Student: The target is an RCK N-terminal domain-containing protein from Candidatus Nanohaloarchaea, possibly just one domain of it, and the binder is an 83-residue minibinder.

Target sequence: MFETVAIGFATTTLIAHLVEDREQYIFDKIFSQYDLDSEKSYVPNDIENHVILAGYDWKTKDLEKVVDNDVIVADYSLERIQDAEEKDLPHVLADLHSDEAWEKLEVEKASVIVSAIDDSKLVHKIEGLDVEAEKIVLTSDSDEVRDELREMLSEALK

Starting binder: SESEDEEIIELMKEALEILARKLSKAIEVLKKQDSSKQNKELIEEAEKKLEKIKEVQKSGKPNSPEGRTEIIEAYFMLSFLQN

Predicted structure:
């Protein structure tokens, strides 16, 4: 009985793994065919001492206007990435839970990371980054959040 | 080649089916969680994206510029939602 259950569990696990591999192959093939990753992101080759805006929603929009540093925007939403592109800002379309996203953002060279995203896994991810950049994480939804972020960012860059 | 184009189009149709299924599931999961302001916004964004994916499926043109854009946007949104 235990051997039959164990064999059934192992077979089910293998099938699930094979399905996941097939699905990833499909997306890898499509992205490679049309070069989709690079088409929707732009980061200058020489960027350093920059501010990373993790998320480009109402809380973080226009923070780029209060700093002299270069700014990179990161978001999973193409609409929000296009907003950054229209302002001639460097931008990365990505899931910020991934290490690849932070590598594309050149996080090792950044001065400040700003995030107002209310996602505990993302907060943990950012706080756990082993980088010199100062981390400004504020998940409040109050009307004061924009002013608080602006003030913290200005103080961090002094 | 034309045969490679037909192969990629079929893969894109499979991708659209995967995205629609997984977005539907992610929305279902989000609706069972606590009602935060951000969670409600994620549900609205995900539902809008699912509608766009279904529109691309109906169009039969998954490899159009619009279809490619919807696929990549849905892929990254889904990646975020599943983490």
């Amino acid at each position: 009985m235990f051997e039959t259950v164990a064999i059934g569990f192992a077979t089910t696990t293998l099938i699930a793994h094979l399905v996941e591999d097939r699905e990833q192959y499909i997306f890898d093939k499509i992205f490679s065919q049309y070069d989709l990753d690079s088409e929707k992101s732009y980061v200058p080759n020489d960027i350093e001492n920059h501010v990373i805006l993790a998320g480009y929603d109402w809380k973080t929009k226009d923070l780029e206007k209060v700093v002299d540093n270069d700014v990179i925007v990161a978001d999973y939403s193409l609409e929000r990435i296009q907003d950054a592109e229209e302002k001639d800002l460097p931008h990365v379309l990505a899931d910020l839970h991934s290490d690849e996203a932070w590598e594309k953002l050149e996080v090792e060279k950044a001065s400040v990371i700003v995030s107002a995203i209310d996602d505990s896994k993302l907060v943990h991810k950012i706080e756990g980054l082993d980088v010199e950049a100062e981390k400004i994480v504020l998940t409040s939804d109050s009307d004061e959040v924009r002013d608080e972020l602006r003030e913290m960012l200005s103080e961090a860059l002094k | 080649s034309e045969s490679e184009d037909e192969e990629i189009i079929e893969l894109m149709k499979e991708a659209l089916e995967i995205l629609a299924r997984k977005l539907s599931k992610a929305i279902e999961v989000l609706k069972k969680q606590d009602s935060s302001k951000q969670n409600k916004e994620l549900i609205e964004e995900a539902e809008k994206k699912l509608e766009k994916i279904k529109e691309v499926q109906k169009s039969g043109k998954p490899n159009s510029p619009e279809g490619r854009t919807e696929i990549i946007e849905a892929y990254f949104m889904l990646s975020f939602l599943q983490n």

What is the site like?

Tutor: Every structure and outcome here comes from computation, not measurement. The binder's first helix lies along a target helix carrying Phe27 and Ile30. Its third helix runs from the target's Phe31 toward Leu93 and His97, and its second reaches the target's Tyr76 and Arg80.

Student: The first step mutates the binder's alanine 15, which rests against the target's Phe27, to asparagine. What happens?

Tutor: The predicted loss is large, and the binder can no longer be placed with confidence. Probably a bigger, polar side chain fits badly against that aromatic ring.

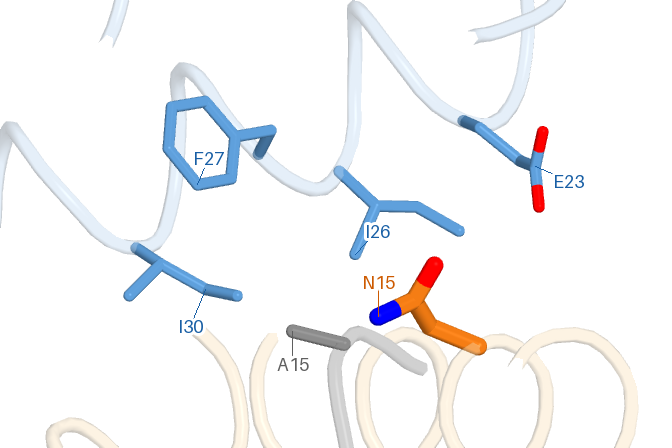
Alanine 15 (gray) to asparagine (orange), with the target's Ile26, Phe27 and Ile30 in blue. Dashes in these pictures mark polar contacts in a single prediction; the discussion ignores those that don't recur across predictions.

Student: What about lysine 37 to leucine with phenylalanine 80 to glutamine? The lysine grazes the target's Trp58, and the phenylalanine lies against its Tyr76, His97 and Asp119.

Tutor: That is a much poorer predicted binder. Leu37 finds no lasting partner, and Gln80 keeps only the target's Tyr76, adding a hydrogen bond to it. The binder's Gln38 also leaves the target's Asp118. Losing the ring's broad packing may matter, but either mutation could be responsible.

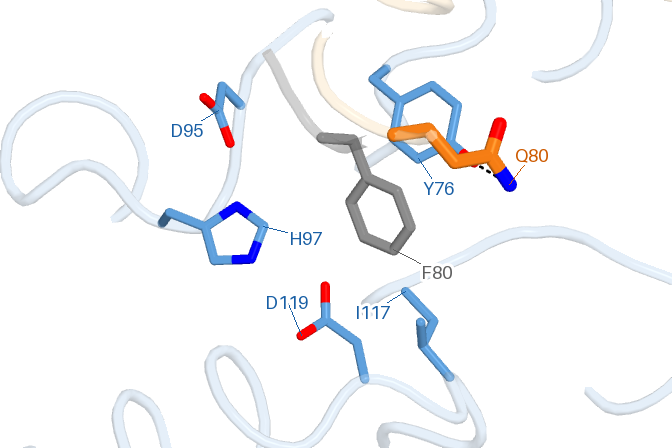
Phenylalanine 80 to glutamine, with the target's Tyr76, His97 and Asp119.

Student: Next, methionine 12 goes to tryptophan and leucine 42 to valine. The methionine touches the target's Ile30 and Tyr34, the leucine its Tyr76.

Tutor: The modelled interaction gets weaker. Trp12 retains only the target's Ile30, and Val42 hardly reaches its Tyr76. Crowding at one position or short reach at the other could explain it.

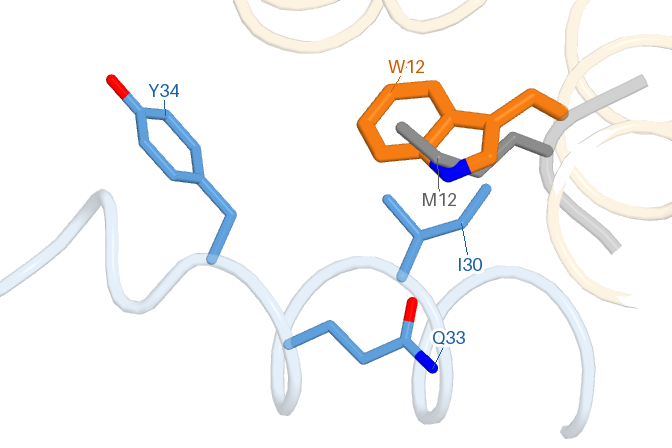
Methionine 12 to tryptophan, beside the target's Ile30, Gln33 and Tyr34.

Student: And glutamate 45 to glutamine? The glutamate makes a hydrogen bond with the target's Tyr76 and a salt bridge with its Arg80.

Tutor: A large predicted loss. Gln45 only brushes those partners. Glutamine is similar in size but neutral, which suggests that the negative charge matters.

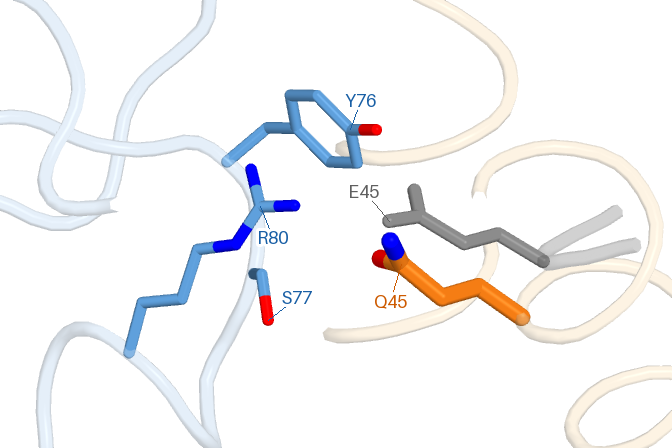
Glutamate 45 to glutamine, with the target's Tyr76, Ser77 and Arg80.

Student: Now isoleucine 8 to valine, with tyrosine 75 to arginine. The isoleucine sits among the target's Lys29, Ile30, Gln33 and Tyr34, while the tyrosine hydrogen-bonds to its Gln24 and leans on Phe27 and Phe31.

Tutor: Together they make the modelled interaction much weaker. Val8 loses the target's Lys29 and Ile30, and Arg75 stays against both rings but loses its Gln24. Reduced packing or a charge beside the rings may contribute; this step cannot separate them.

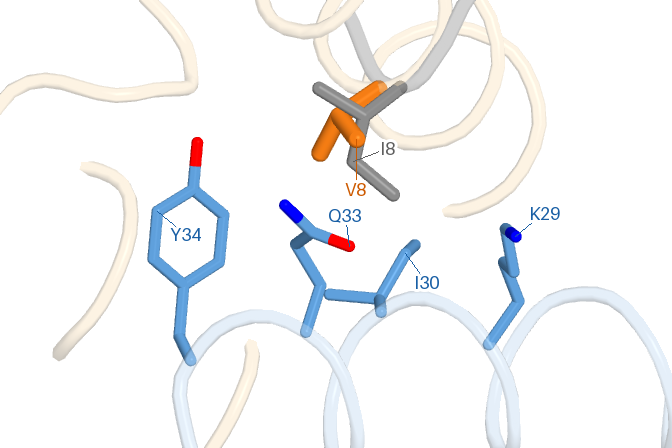
Isoleucine 8 to valine, among the target's Lys29, Ile30, Gln33 and Tyr34.

Student: What if glutamate 45, the partner of the target's Tyr76 and Arg80, goes to asparagine?

Tutor: The result is a far poorer predicted binder. Asn45, shorter and uncharged, has no stable contact. The binder's Glu41 pairs with the target's Arg80 instead, apparently without making up the difference.

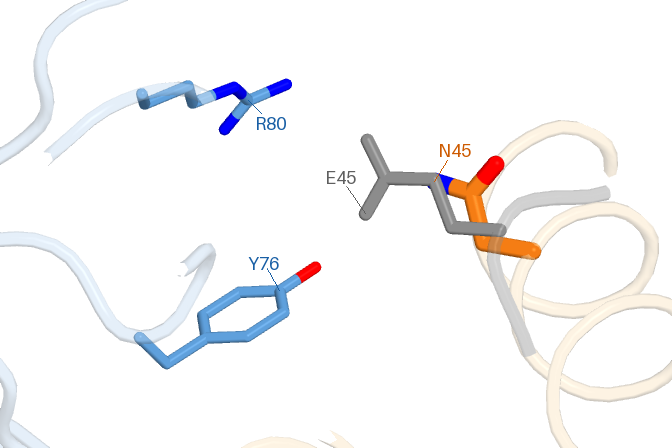
Glutamate 45 to asparagine, with the target's Tyr76 and Arg80.

Student: Then comes glutamate 45 to aspartate, beside those same partners, plus isoleucine 8 to methionine, against the target's Lys29, Ile30, Gln33 and Tyr34.

Tutor: It is a predicted loss, so the starting design remains the running best. Both new residues keep their partners, so the contacts don't explain it. Perhaps the shorter aspartate holds them at a less favorable angle.

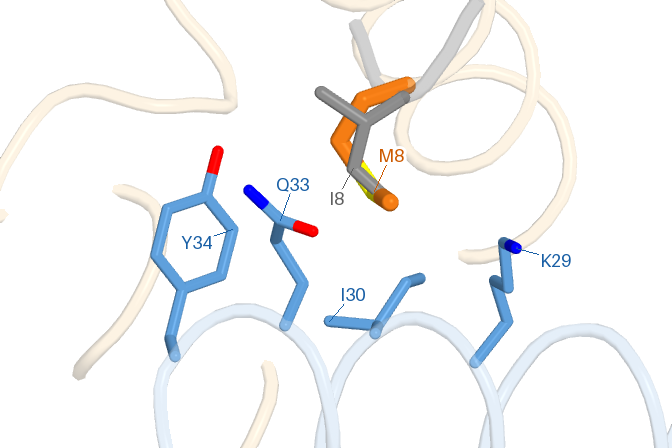
Isoleucine 8 to methionine, with the target's Lys29, Ile30, Gln33 and Tyr34.

Student: Suppose isoleucine 8 to methionine, in that same patch, comes with lysine 37 to arginine, where the lysine skims the target's Trp58.

Tutor: This is a better predicted binder, and both mutations enter the running best. Met8 keeps the same neighbors, while Arg37 lies against the target's Asp141 and hydrogen-bonds to its backbone. Arginine's longer reach plausibly helps, though neither mutation is tested alone.

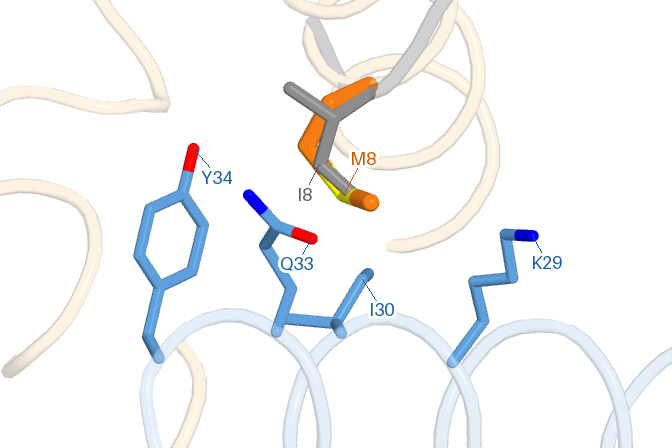
Isoleucine 8 to methionine, beside the target's Lys29, Ile30, Gln33 and Tyr34.

Student: How does threonine 69 to leucine fare? The threonine makes only glancing contact with the target's Leu78.

Tutor: The modelled interaction gets stronger, and Leu69 joins the running best. It nestles against the target's Leu36, Lys40 and Leu78, and the binder's Glu73 gains a hydrogen bond to that Leu78's backbone. The larger nonpolar side chain probably fills space that threonine leaves open.

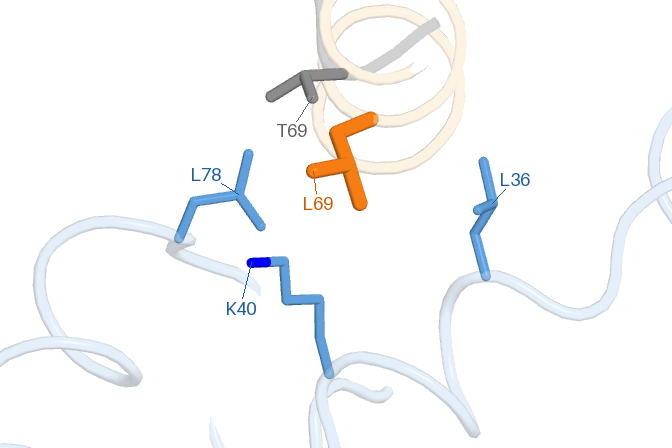
Threonine 69 to leucine, with the target's Leu36, Lys40 and Leu78.

Student: On that design, leucine 11 goes to glutamate and glutamate 45 to glutamine. The leucine touches the target's Lys29, and Glu45 engages its Tyr76 and Arg80.

Tutor: The pair gives a predicted loss. The binder's Glu11 and Glu7 form salt bridges with the target's Lys29, while Gln45 keeps the target's Tyr76 but loses Arg80. The new charge pairs seem not to repay what is given up.

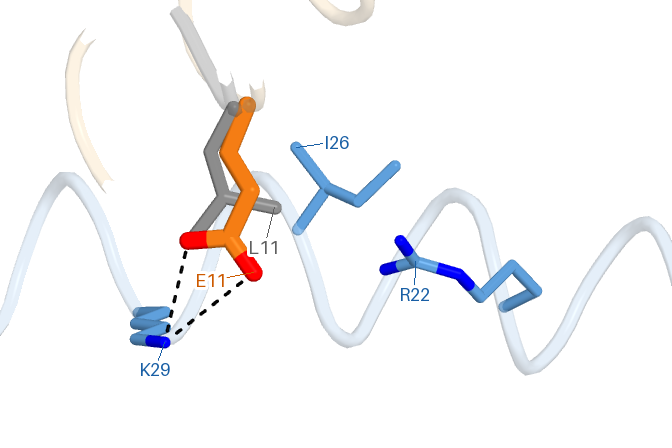
Leucine 11 to glutamate, near the target's Arg22, Ile26 and Lys29.

Student: What of glutamate 14 to aspartate with isoleucine 71 to leucine? The glutamate pairs with the target's Arg22 and rests on its Ile26; the isoleucine scarcely meets its Phe27.

Tutor: That makes a poorer predicted binder. Leu71 settles against the target's Ile30 and Phe31, but Asp14 loses the salt bridge. The shortened acid may cost more than the added packing returns.

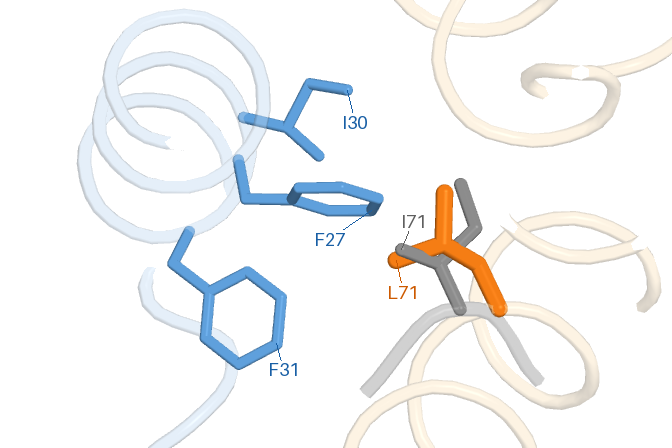
Isoleucine 71 to leucine, with the target's Phe27, Ile30 and Phe31.

Student: And arginine 68 to lysine? The arginine lies along the target's Tyr34 and Leu36.

Tutor: Predicted binding is about the same, and the running best keeps arginine. Lys68 touches the same residues, so a long carbon stem may be all this contact needs.

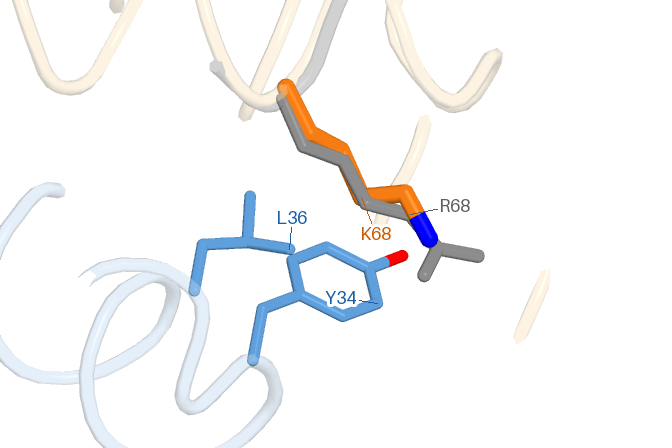
Arginine 68 to lysine, beside the target's Tyr34 and Leu36.

Student: The binder's phenylalanine 76 contacts the target's Asp37, Tyr76, Leu93, Ala94 and Asp95. What does mutating it to tryptophan do?

Tutor: The modelled interaction gets far weaker. Trp76 keeps all those partners except Asp37, and the binder's Ser79 loses its hydrogen bond to the target's Asp95. The bulkier ring may nudge the third helix out of position.

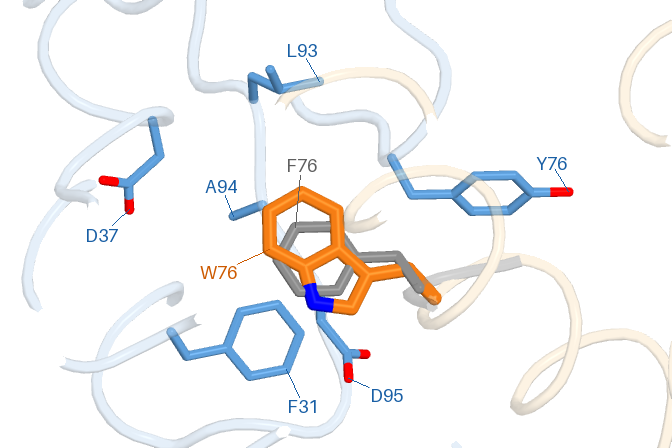
Phenylalanine 76 to tryptophan, with the target's Asp37, Tyr76, Leu93 and Asp95.

Student: Next is leucine 11 to phenylalanine with phenylalanine 80 to leucine. Leu11 meets the target's Lys29, and Phe80 its Tyr76, His97 and Asp119.

Tutor: Here the predicted loss is large. Phe11 adds the target's Tyr25 and Ile26, while Leu80 loses its His97. Both replacements of Phe80 give up that histidine, hinting that the ring matters, but each comes with another mutation.

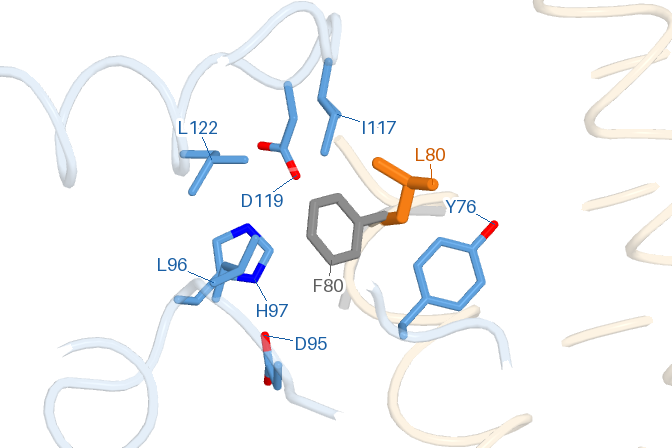
Phenylalanine 80 to leucine, with the target's Tyr76, His97 and Asp119.

Student: How about isoleucine 72 to phenylalanine? The isoleucine sits against the target's Phe31 and Leu36.

Tutor: It is a much poorer predicted binder. Phe72 keeps both and adds the target's Asp37 and Leu93, so the contacts alone offer no explanation. A rigid ring may be too bulky here.

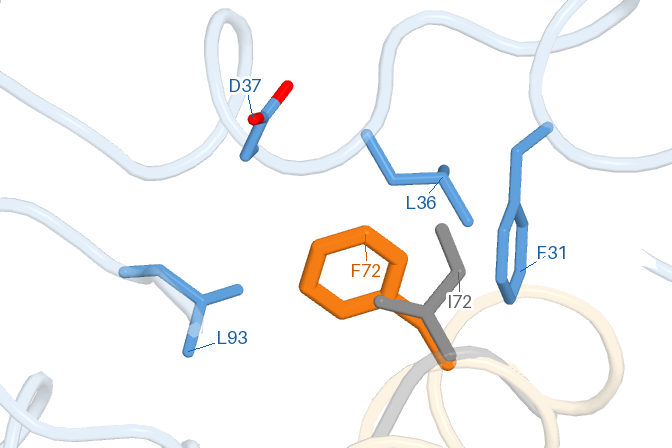
Isoleucine 72 to phenylalanine, among the target's Phe31, Leu36, Asp37 and Leu93.

Student: Tyrosine 75 hydrogen-bonds to the target's Gln24 and covers its Phe27 and Phe31. What if it goes to lysine?

Tutor: The modelled interaction is essentially unchanged, and tyrosine stays. Lys75 loses the hydrogen bond but still lies against both rings, presumably through its carbon chain. That bond looks dispensable, so the earlier loss with Arg75 may stem from Val8 or from arginine's shape.

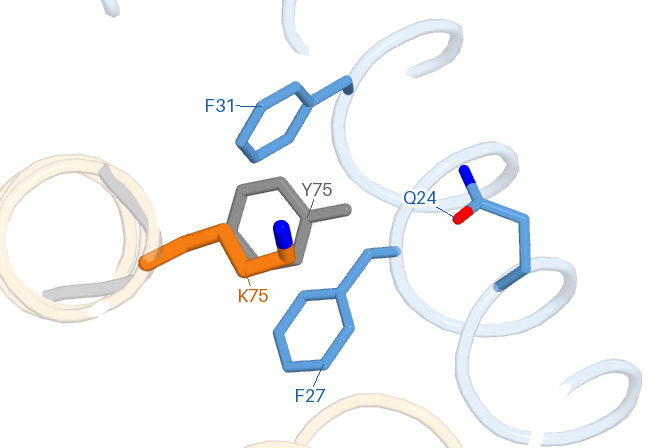
Tyrosine 75 to lysine, with the target's Gln24, Phe27 and Phe31.

Student: And glutamate 73 to glutamine? The glutamate touches the target's Leu78 and hydrogen-bonds to its backbone.

Tutor: That brings a large predicted loss. Gln73 keeps those contacts and adds the target's Ser77 and a hydrogen bond to its Tyr76 backbone. The contacts don't account for the loss, though the missing charge might.

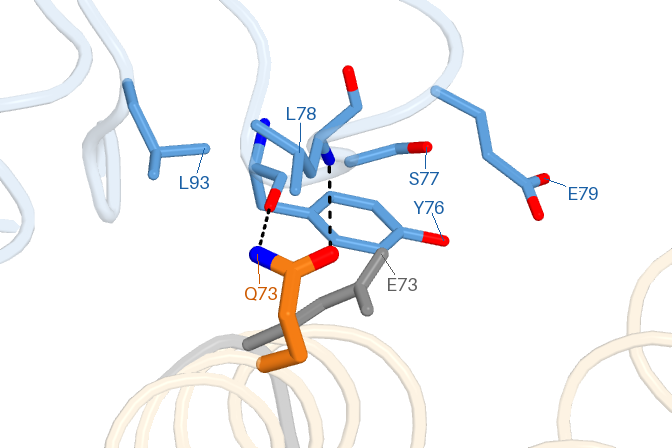
Glutamate 73 to glutamine, beside the target's Tyr76, Ser77 and Leu78.

Student: What about glutamate 73 to glutamine and tyrosine 75 to lysine together? The glutamate engages the target's Leu78, and the tyrosine its Gln24, Phe27 and Phe31.

Tutor: The modelled interaction is weaker than in the running best. Each new residue makes the contacts it makes alone, and the binder's Leu69 loses the target's Lys40. The single mutations point to Gln73 as the likely cause, though why the loss is smaller here is unclear.

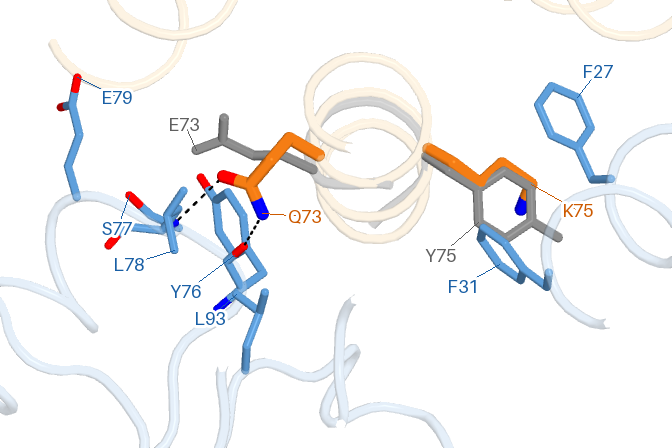
Glutamate 73 to glutamine and tyrosine 75 to lysine, with the target's Phe27, Phe31, Tyr76 and Leu78.

Student: Which design is best overall?

Tutor: The one carrying isoleucine 8 to methionine, lysine 37 to arginine and threonine 69 to leucine. It is a better predicted binder than the start, with a confidently modelled interface.

Final binder: SESEDEEMIELMKEALEILARKLSKAIEVLKKQDSSRQNKELIEEAEKKLEKIKEVQKSGKPNSPEGRLEIIEAYFMLSFLQN

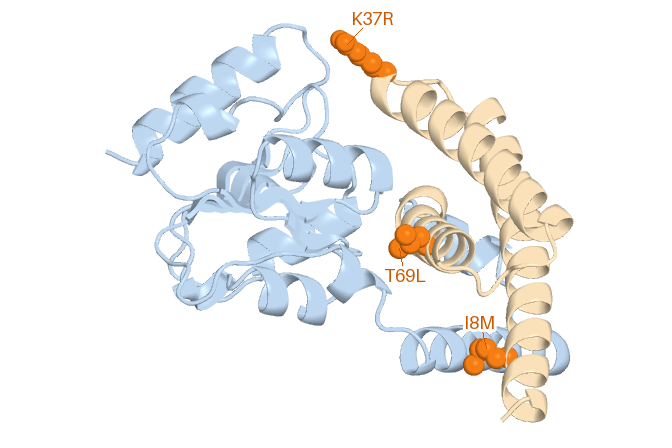
The whole final complex, with the target pale blue, the binder pale orange and the side chains that differ from the start as orange spheres.

Student: So what does this target want from a binder?

Tutor: The predictions favor nonpolar side chains of well-matched size: a small Ala15 against the target's Phe27, Leu69 between its Leu36 and Leu78, Ile72 against its Phe31, and Phe76 against its Leu93. Paired mutations suggest, less firmly, keeping Met8 and Met12 by the target's Ile30 and Tyr34, and an aromatic Phe80 by its His97.

Around that packing, they favor glutamate at binder position 45, facing the target's Tyr76 and Arg80, and at 73, by its Leu78 backbone. Glu14 probably helps opposite the target's Arg22, as may Arg37, which meets its Asp141 and forms a salt bridge with its Asp143 in the final model. Binder positions 68 and 75 each tolerate lysine.

They disfavor neutralizing Glu45 or Glu73, putting asparagine at 15, and adding bulk with phenylalanine at 72 or tryptophan at 76. Touching more of the target does not by itself make a better predicted binder.